Engineer: The target is a bacterial ribonuclease H.

Target sequence: MLIKQMQMRIVEENGVNYRLLISDGQTQADLIFNIESKELIISGDHDLSQFLSDNEFQLRRLLHNKRPDSYYVGFQLKFSMVDGKDIAAFNNRDNLVVKDHGRISVISRTEKNNLSEVYTDGSYDEKDQQGAYSILKKDLEGHYEAHEFTSALMDSSSIELQAVIKALEIYPGDLRIMTDSQYVRKGITEWMVHWKLNDWYTANGTKAKNVDQWLKLEQLCEGRRVEFGYVKAHNHHFENEYCDFLAREKREAMKLKT

Starting binder: MTEEQLKNLRKVALVIVMDYVERGESPEELKLDVEQLLGDLSEDILNKMIGLKKYVGKSFDEIEKKVDELVEEIKKENE

Computed backbone of the complex, before any changes:
Amino acid sequence: MLIKQMQMRIVEENGVNYRLLISDGQTQADLIFNIESKELIISGDHDLSQFLSDNEFQLRRLLHNKRPDSYYVGFQLKFSMVDGKDIAAFNNRDNLVVKDHGRISVISRTEKNNLSEVYTDGSYDEKDQQGAYSILKKDLEGHYEAHEFTSALMDSSSIELQAVIKALEIYPGDLRIMTDSQYVRKGITEWMVHWKLNDWYTANGTKAKNVDQWLKLEQLCEGRRVEFGYVKAHNHHFENEYCDFLAREKREAMKLKT
Amino acid sequence: MTEEQLKNLRKVALVIVMDYVERGESPEELKLDVEQLLGDLSEDILNKMIGLKKYVGKSFDEIEKKVDELVEEIKKENE
């Protein structure tokens, strides 16, 4: 699948009409978007304008998901699209300064470092008892490497944790694991300390779930720097949406074989 | 339930409720914390715990008293 990486800039405001410049690094397309009527005009006679026109549906969805009060001159973010698929979203932020109508809103990452980012996601269909998970590495140059796996695990939480474990197995160096799983986030940041103090039992006396997976995770983190970053689910981040897509496609491919 | 188990249950329940009330956690986050740290609770007790959101801005002593009441209900359901 072809991922097209681009940058959007809002350069002009005329009432509710906004002039957008979209660049792929070689060519720049000129667009006009009306935040009220949702009219979109794509100008230019070049390959980029044709690509945007051919993929207008997902481009419109990206623009619609951007709140009207977040349209202002000086807006600038990277975004990505998958050619011929309903996937278009702003990339996870790169610490861009975002102005909001004369206020300065600073969105910064917690740490700027040389850690590779690896996105993980799981997909489980309880009716078919079929699961899959995906791993998406973003290198320091912004290129993507993807892996998809089937899973015999029988619930979403266990599959999401397995995706993290697999990412740590595939990539042995220092890295940042990005997940939208509250189960994984809370397990790492809150629950493990309590479980370990209570011999892996809940306070009400039941055994904690997935203990073998949690122990494996700890083992894989030994001797290296592993950071955990959390993205909000369904918040229109390309890397998370693409990772979710890959996991769902892998699960659906299992149905065609069986 | 032993006296030591009850002390731990109370301690964990209080941590969960304080995170929920003070850090603005969602009911879904609360449900996860309960399931993973306390264990399964009845829907009645879980709903009462979710309702403690109305205690945002109340003193620690007032919140702790409500948590103690819930812990007693959990104890009774386990008997």

All structures and binding effects here are model predictions, and experiments might show something different.

For the first step, is binding up, down or flat after V15E/D40P?

Analyst: Up, by prediction. V15 in helix 1 has no steady contact, whereas E15 hydrogen-bonds to target H194. Loop residue D40 only grazes target N204, while P40 makes a backbone hydrogen bond to it and rests against target T206. Proline may stiffen the loop usefully, though either substitution could be responsible. Both enter the parent sequence.

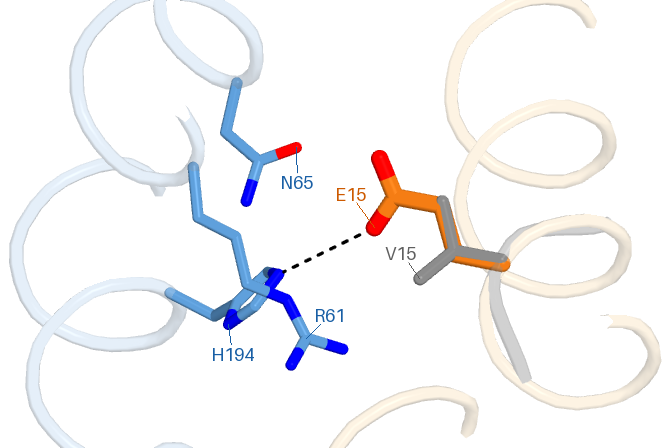
V15E near target R61, N65 and H194, with the old side chain gray, the new one orange and target residues blue. Each close-up shows one of several predicted models, with close polar atoms joined by dashes; only those that persist from model to model count as bonds in the text.

Engineer: How would you classify the effect of L32Y/L41Y: increased, decreased or unchanged binding?

Analyst: Predicted binding is sharply decreased. In helix 2, Y32 keeps leucine's contact with target W191 and adds Y183, but binder E35 loses its salt bridge to target K209. Y41 finds no steady partner. A rigid ring at 32 may fit poorly despite touching more. The parent sequence stays.

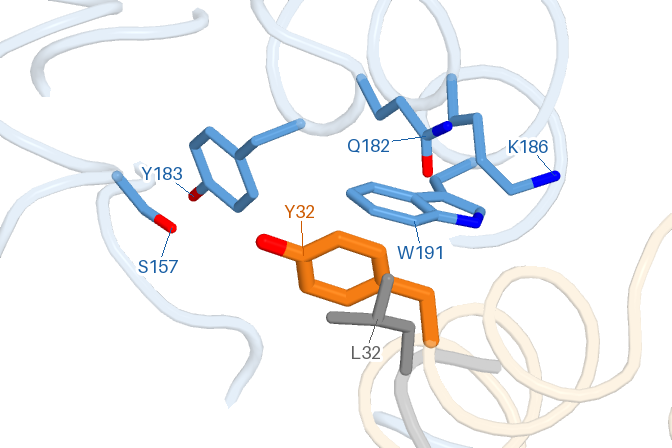
L32Y beside target Q182, Y183, K186 and W191.

Engineer: Would R23Y/Q36L set the binder back?

Analyst: Yes, predicted binding worsens greatly, and no reliable bound arrangement emerges. R23 has no steady contact, but Q36 in helix 2 lies against target W191 and W195, with a backbone hydrogen bond to W195. Branched leucine may suit those rings less well than glutamine.

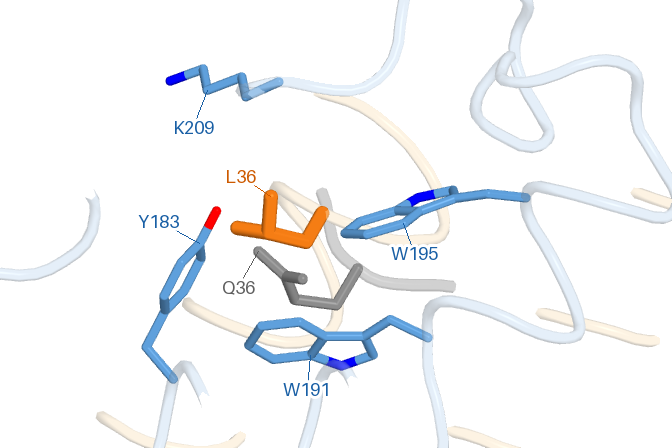
Q36L among target Y183, W191, W195 and K209.

Engineer: Up, down or flat after E4N/E15H/R23L?

Analyst: Down, in the prediction. Positions 4 and 23 make no lasting contact before or after. H15 hydrogen-bonds to target E190 in place of H194, which suggests glutamate's pairing with that histidine is the more useful one.

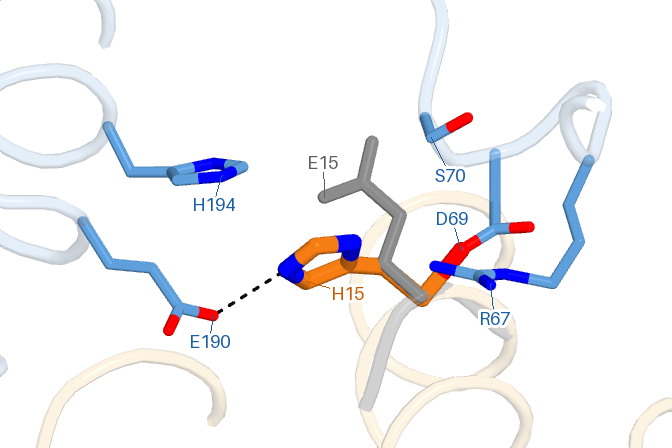
E15H with target E190 and H194.

Engineer: Does T2S/L32M increase binding, decrease it or leave it unchanged?

Analyst: It increases predicted binding. Position 2 stays clear of the target. Where L32 touches only target W191, M32 also reaches Q182 and Y183. Flexible, unbranched methionine plausibly follows this surface better than leucine or tyrosine, although it isn't tested alone. Both substitutions carry forward.

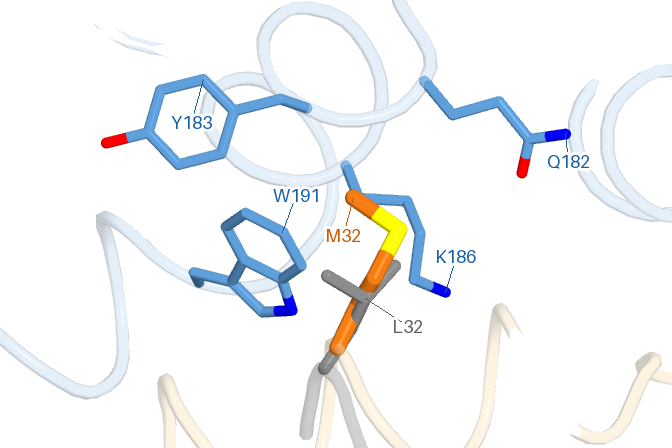
L32M beside target Q182, Y183 and W191.

Engineer: Is M1R/L9I a move backward?

Analyst: No, the prediction is more like standing still. I9 in helix 1 sits against target A203 just as leucine does, so a similar hydrophobe seems tolerated. R1 loses methionine's faint touch on target N204, and binder Q5 gains a hydrogen bond to the A203 backbone. Neither substitution is kept.

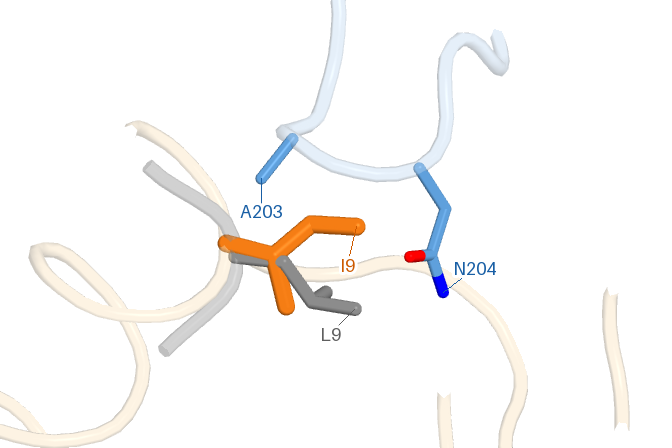
L9I next to target A203 and N204.

Engineer: Which way does binding go with K11Y/L37Y: up, down or flat?

Analyst: Far down by prediction, with no dependable placement on the target. K11 has no steady partner. L37 in helix 2, however, nestles against target W191 and H194, and its backbone hydrogen-bonds to that of target A203. Tyrosine is probably too large for that space.

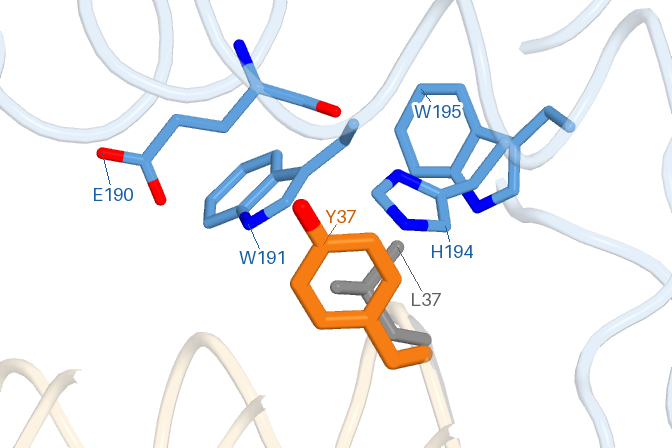
L37Y overlaid on the parent pose, near target W191, H194 and W195.

Engineer: Classify E29Y/D33P for me: increased, decreased or unchanged?

Analyst: Greatly decreased, as modelled, and the binding position becomes uncertain. E29 forms a salt bridge with target R185, while D33 forms one with target K186 and hydrogen-bonds to W191. The substitutions remove both charges, and proline may also distort helix 2.

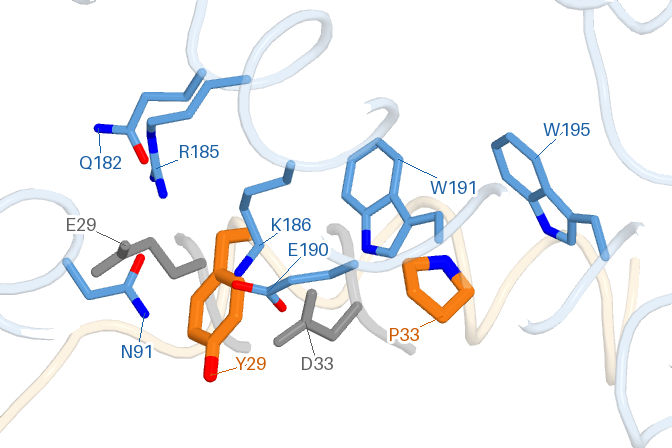
E29Y/D33P overlaid on the parent pose, near target R185, K186 and W191.

Engineer: Would E15I/E35R/L38R lose ground?

Analyst: Yes, a great deal in the prediction, leaving no trustworthy complex. Isoleucine cannot make E15's hydrogen bond to target H194. Arginine at 35 puts a positive charge where glutamate pairs with target K209. L38's backbone bonds to target T202 and N204, which a long charged side chain might disturb. Any of these could contribute.

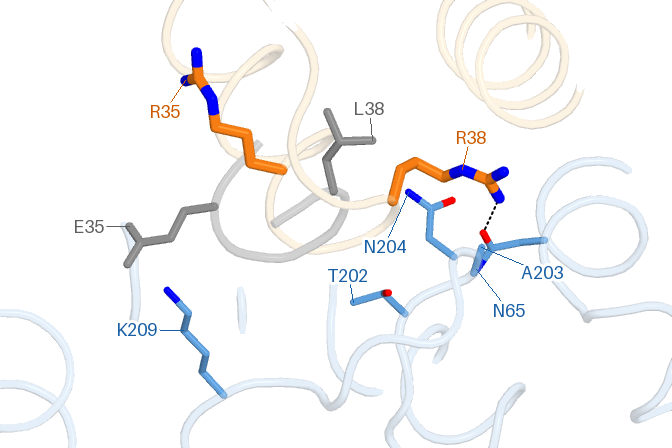
E35R/L38R near target T202, N204 and K209.

Engineer: Is binding up, down or flat after G39T/L41V/V56P?

Analyst: Predicted binding is up. G39 only brushes the target's loop, whereas T39 makes backbone hydrogen bonds to target T202 and T206 and packs against T206. Binder L9 and P40 settle against target N204, though L38 gives up some backbone bonding. V41 and P56 have no steady contacts, so threonine is the likeliest contributor, with indirect effects possible. All three join the parent sequence.

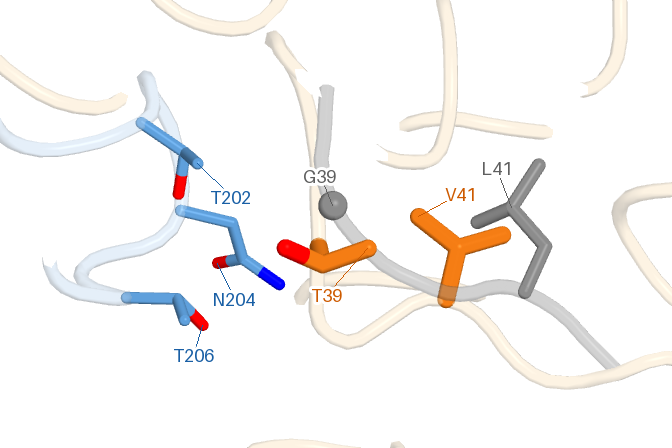
G39T/L41V beside target T202, N204 and T206.

Engineer: With K11Q/L37N, is binding increased, decreased or unchanged?

Analyst: Heavily decreased by prediction, with no convincing docked structure. K11 only skims target N65, while L37 now lies against target W191, H194 and W195. Small, polar asparagine would probably fill this aromatic site poorly.

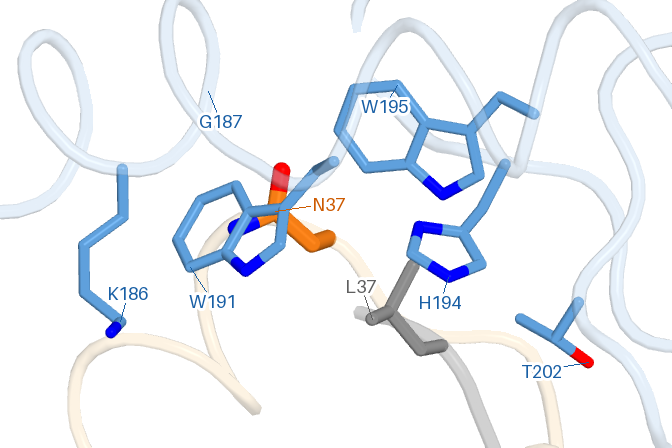
L37N overlaid on the parent pose, among target W191, H194 and W195.

Engineer: Does L9M/V12D take us backward?

Analyst: Yes, modelled binding is much worse, and the binder has no reliable placement. L9 and V12 both cover target A203, with L9 also touching N204. Aspartate would put a charge against alanine's methyl group, a likely cost, though methionine's share is unknown.

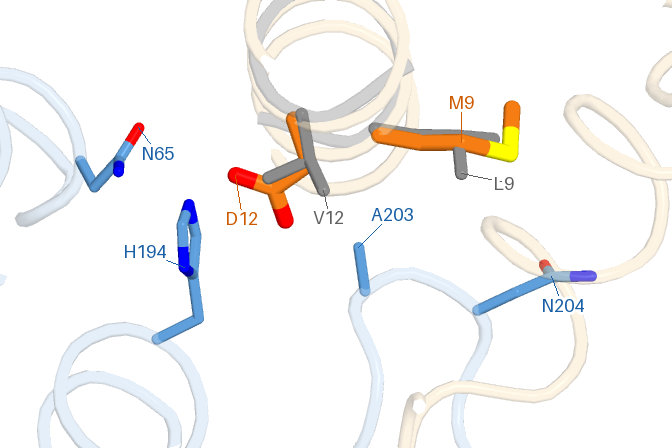
L9M/V12D overlaid on the parent pose, near target A203 and N204.

Engineer: And Q36F/L37I: up, down or flat?

Analyst: Predicted to be far down. F36 keeps target W191 and the backbone bond to W195, but trades packing on W195 for Y183. I37 retains leucine's partners, yet the binder shifts position. The contacts alone don't explain so large a drop; side-chain shape may matter.

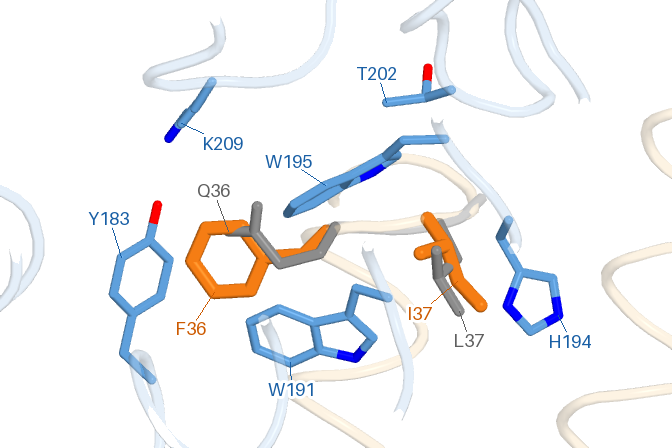
Q36F/L37I among target Y183, W191, H194 and W195.

Engineer: Would you call binding increased, decreased or unchanged after K11Q/Q36E/P40D?

Analyst: Strongly decreased, in the prediction. The binder moves, and E36 leaves the target's tryptophans, merely grazing Q182. Q11 and D40 have no steady contacts, and binder T39 loses its backbone bonds to target T202 and T206. A charge at 36 may be unwelcome against the rings, but losing proline could matter too.

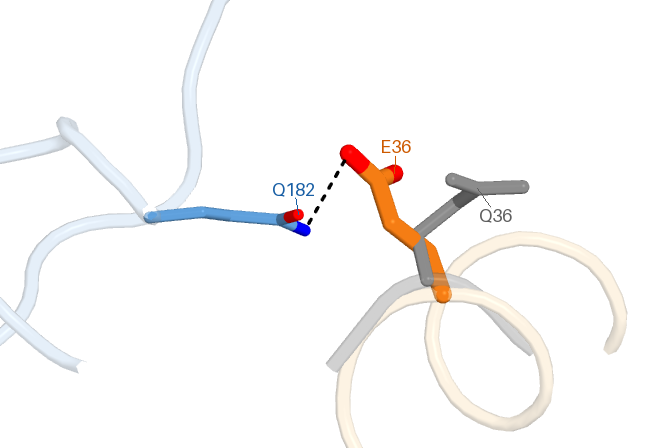
Q36E with target Q182.

Engineer: Is M1F/E25V a setback?

Analyst: Yes, a large predicted one. F1 gains packing on target N204, but V25 loses the salt bridge from this loop position to target K186. Binder E29 pairs with K186 instead, the binder shifts, and T39 and P40 lose their backbone bonds to the target's loop. E25 may help hold the orientation, despite lying near the negative target E190.

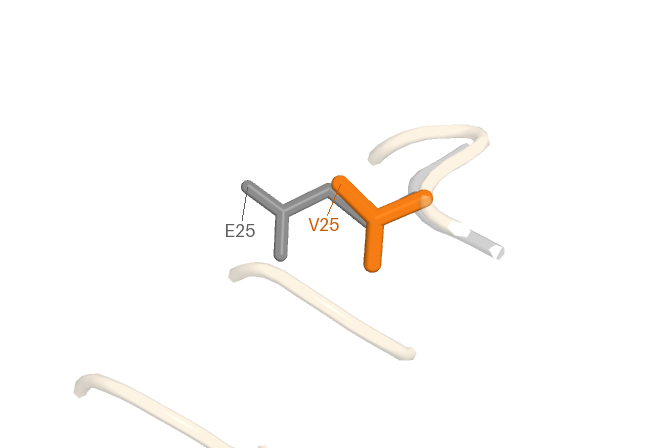
E25V, with no target residue close enough to be drawn.

Engineer: Does M1I/I74V send binding up, down or leave it flat?

Analyst: Far down, as computed. I1 grazes target N204 much as methionine does, and shortening I74 in helix 4 removes only a faint touch on the same residue. These contacts don't account for the result.

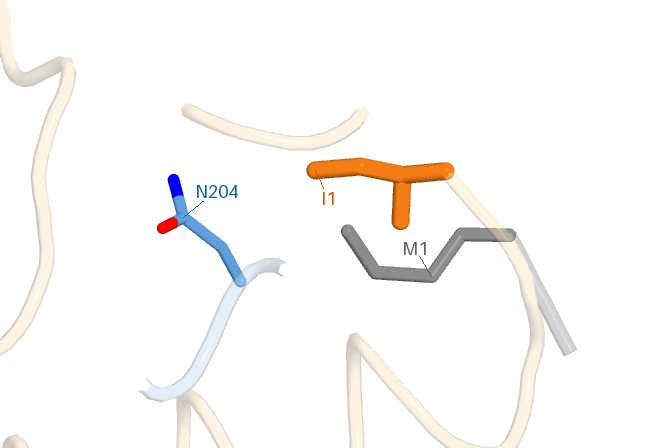
M1I near target N204.

Engineer: How do you classify E4Y/D19Y: increased, decreased or unchanged?

Analyst: Predicted binding is decreased. Y4 only brushes target D69. In helix 1, Y19 replaces aspartate's like-charge encounter with target E190 by packing and a hydrogen bond, but gives up a salt bridge to target R61. Binder T39 and P40 also lose backbone bonds to the target's loop. Those losses apparently outweigh the relief.

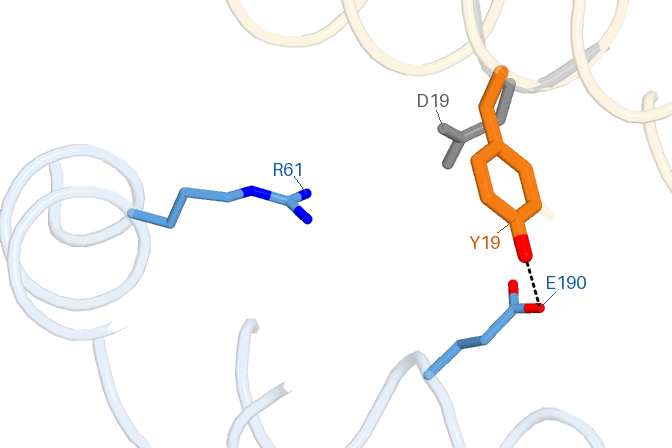
D19Y with target R61 and E190.

Engineer: Would K11D/P40D be a step backward?

Analyst: Yes, predicted binding worsens. D11 loses lysine's slight contact with target N65. D40 hydrogen-bonds to target T206 but lacks proline's packing and backbone bond at N204, and the bonds from binder L38 and T39 rearrange. This fits a preference for proline at 40, though the charge reversal at 11 may contribute.

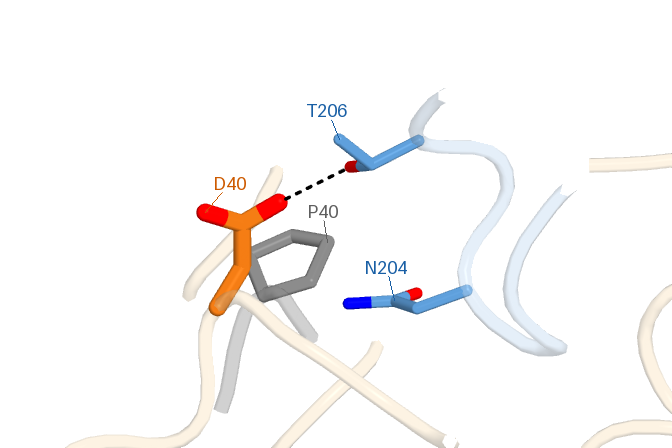
P40D beside target N204 and T206.

Engineer: Which design comes out best overall?

Analyst: The one carrying T2S/V15E/L32M/G39T/P40, with that proline replacing D40, plus L41V/V56P. It is predicted to bind far better than the start, with a confidently modelled interface.

Final sequence: MSEEQLKNLRKVALEIVMDYVERGESPEELKMDVEQLLTPVSEDILNKMIGLKKYPGKSFDEIEKKVDELVEEIKKENE

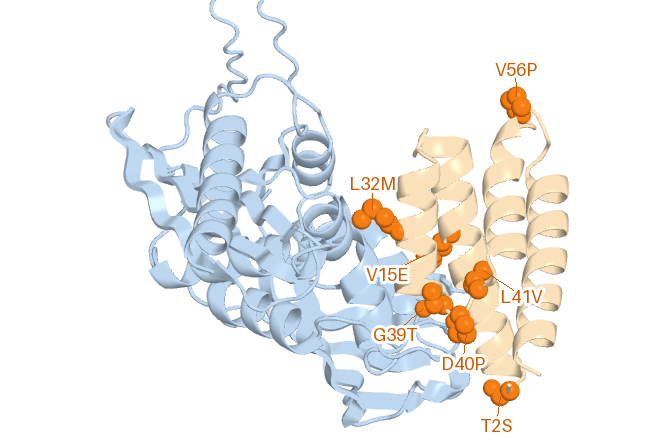
The final complex, with the target pale blue, the binder pale orange and side chains that differ from the start as orange spheres.

Engineer: What does this target want from a binder?

Analyst: The predictions favor a close fit from helix 2 against target Y183, W191, H194 and W195: flexible methionine at 32, neutral glutamine at 36 and leucine at 37. Around that patch they favor acidic binder residues, with E15 meeting target H194, D19 meeting R61, E25 and D33 meeting K186, and E29 meeting R185.

Along the target's loop from T202 to T206, they favor aliphatic side chains at binder positions 9 and 12 over A203, and T39 and P40 making backbone hydrogen bonds. Binder N78 adds a hydrogen bond to target N204.

They disfavor designs with aromatic rings at 32, 36 or 37, a charge at 12 or 36, proline at 33, or the acidic partners removed. Even isoleucine at 37 appears in a much poorer design. Since every step combines substitutions, these preferences are inferences, and extra contacts alone do not guarantee better predicted binding.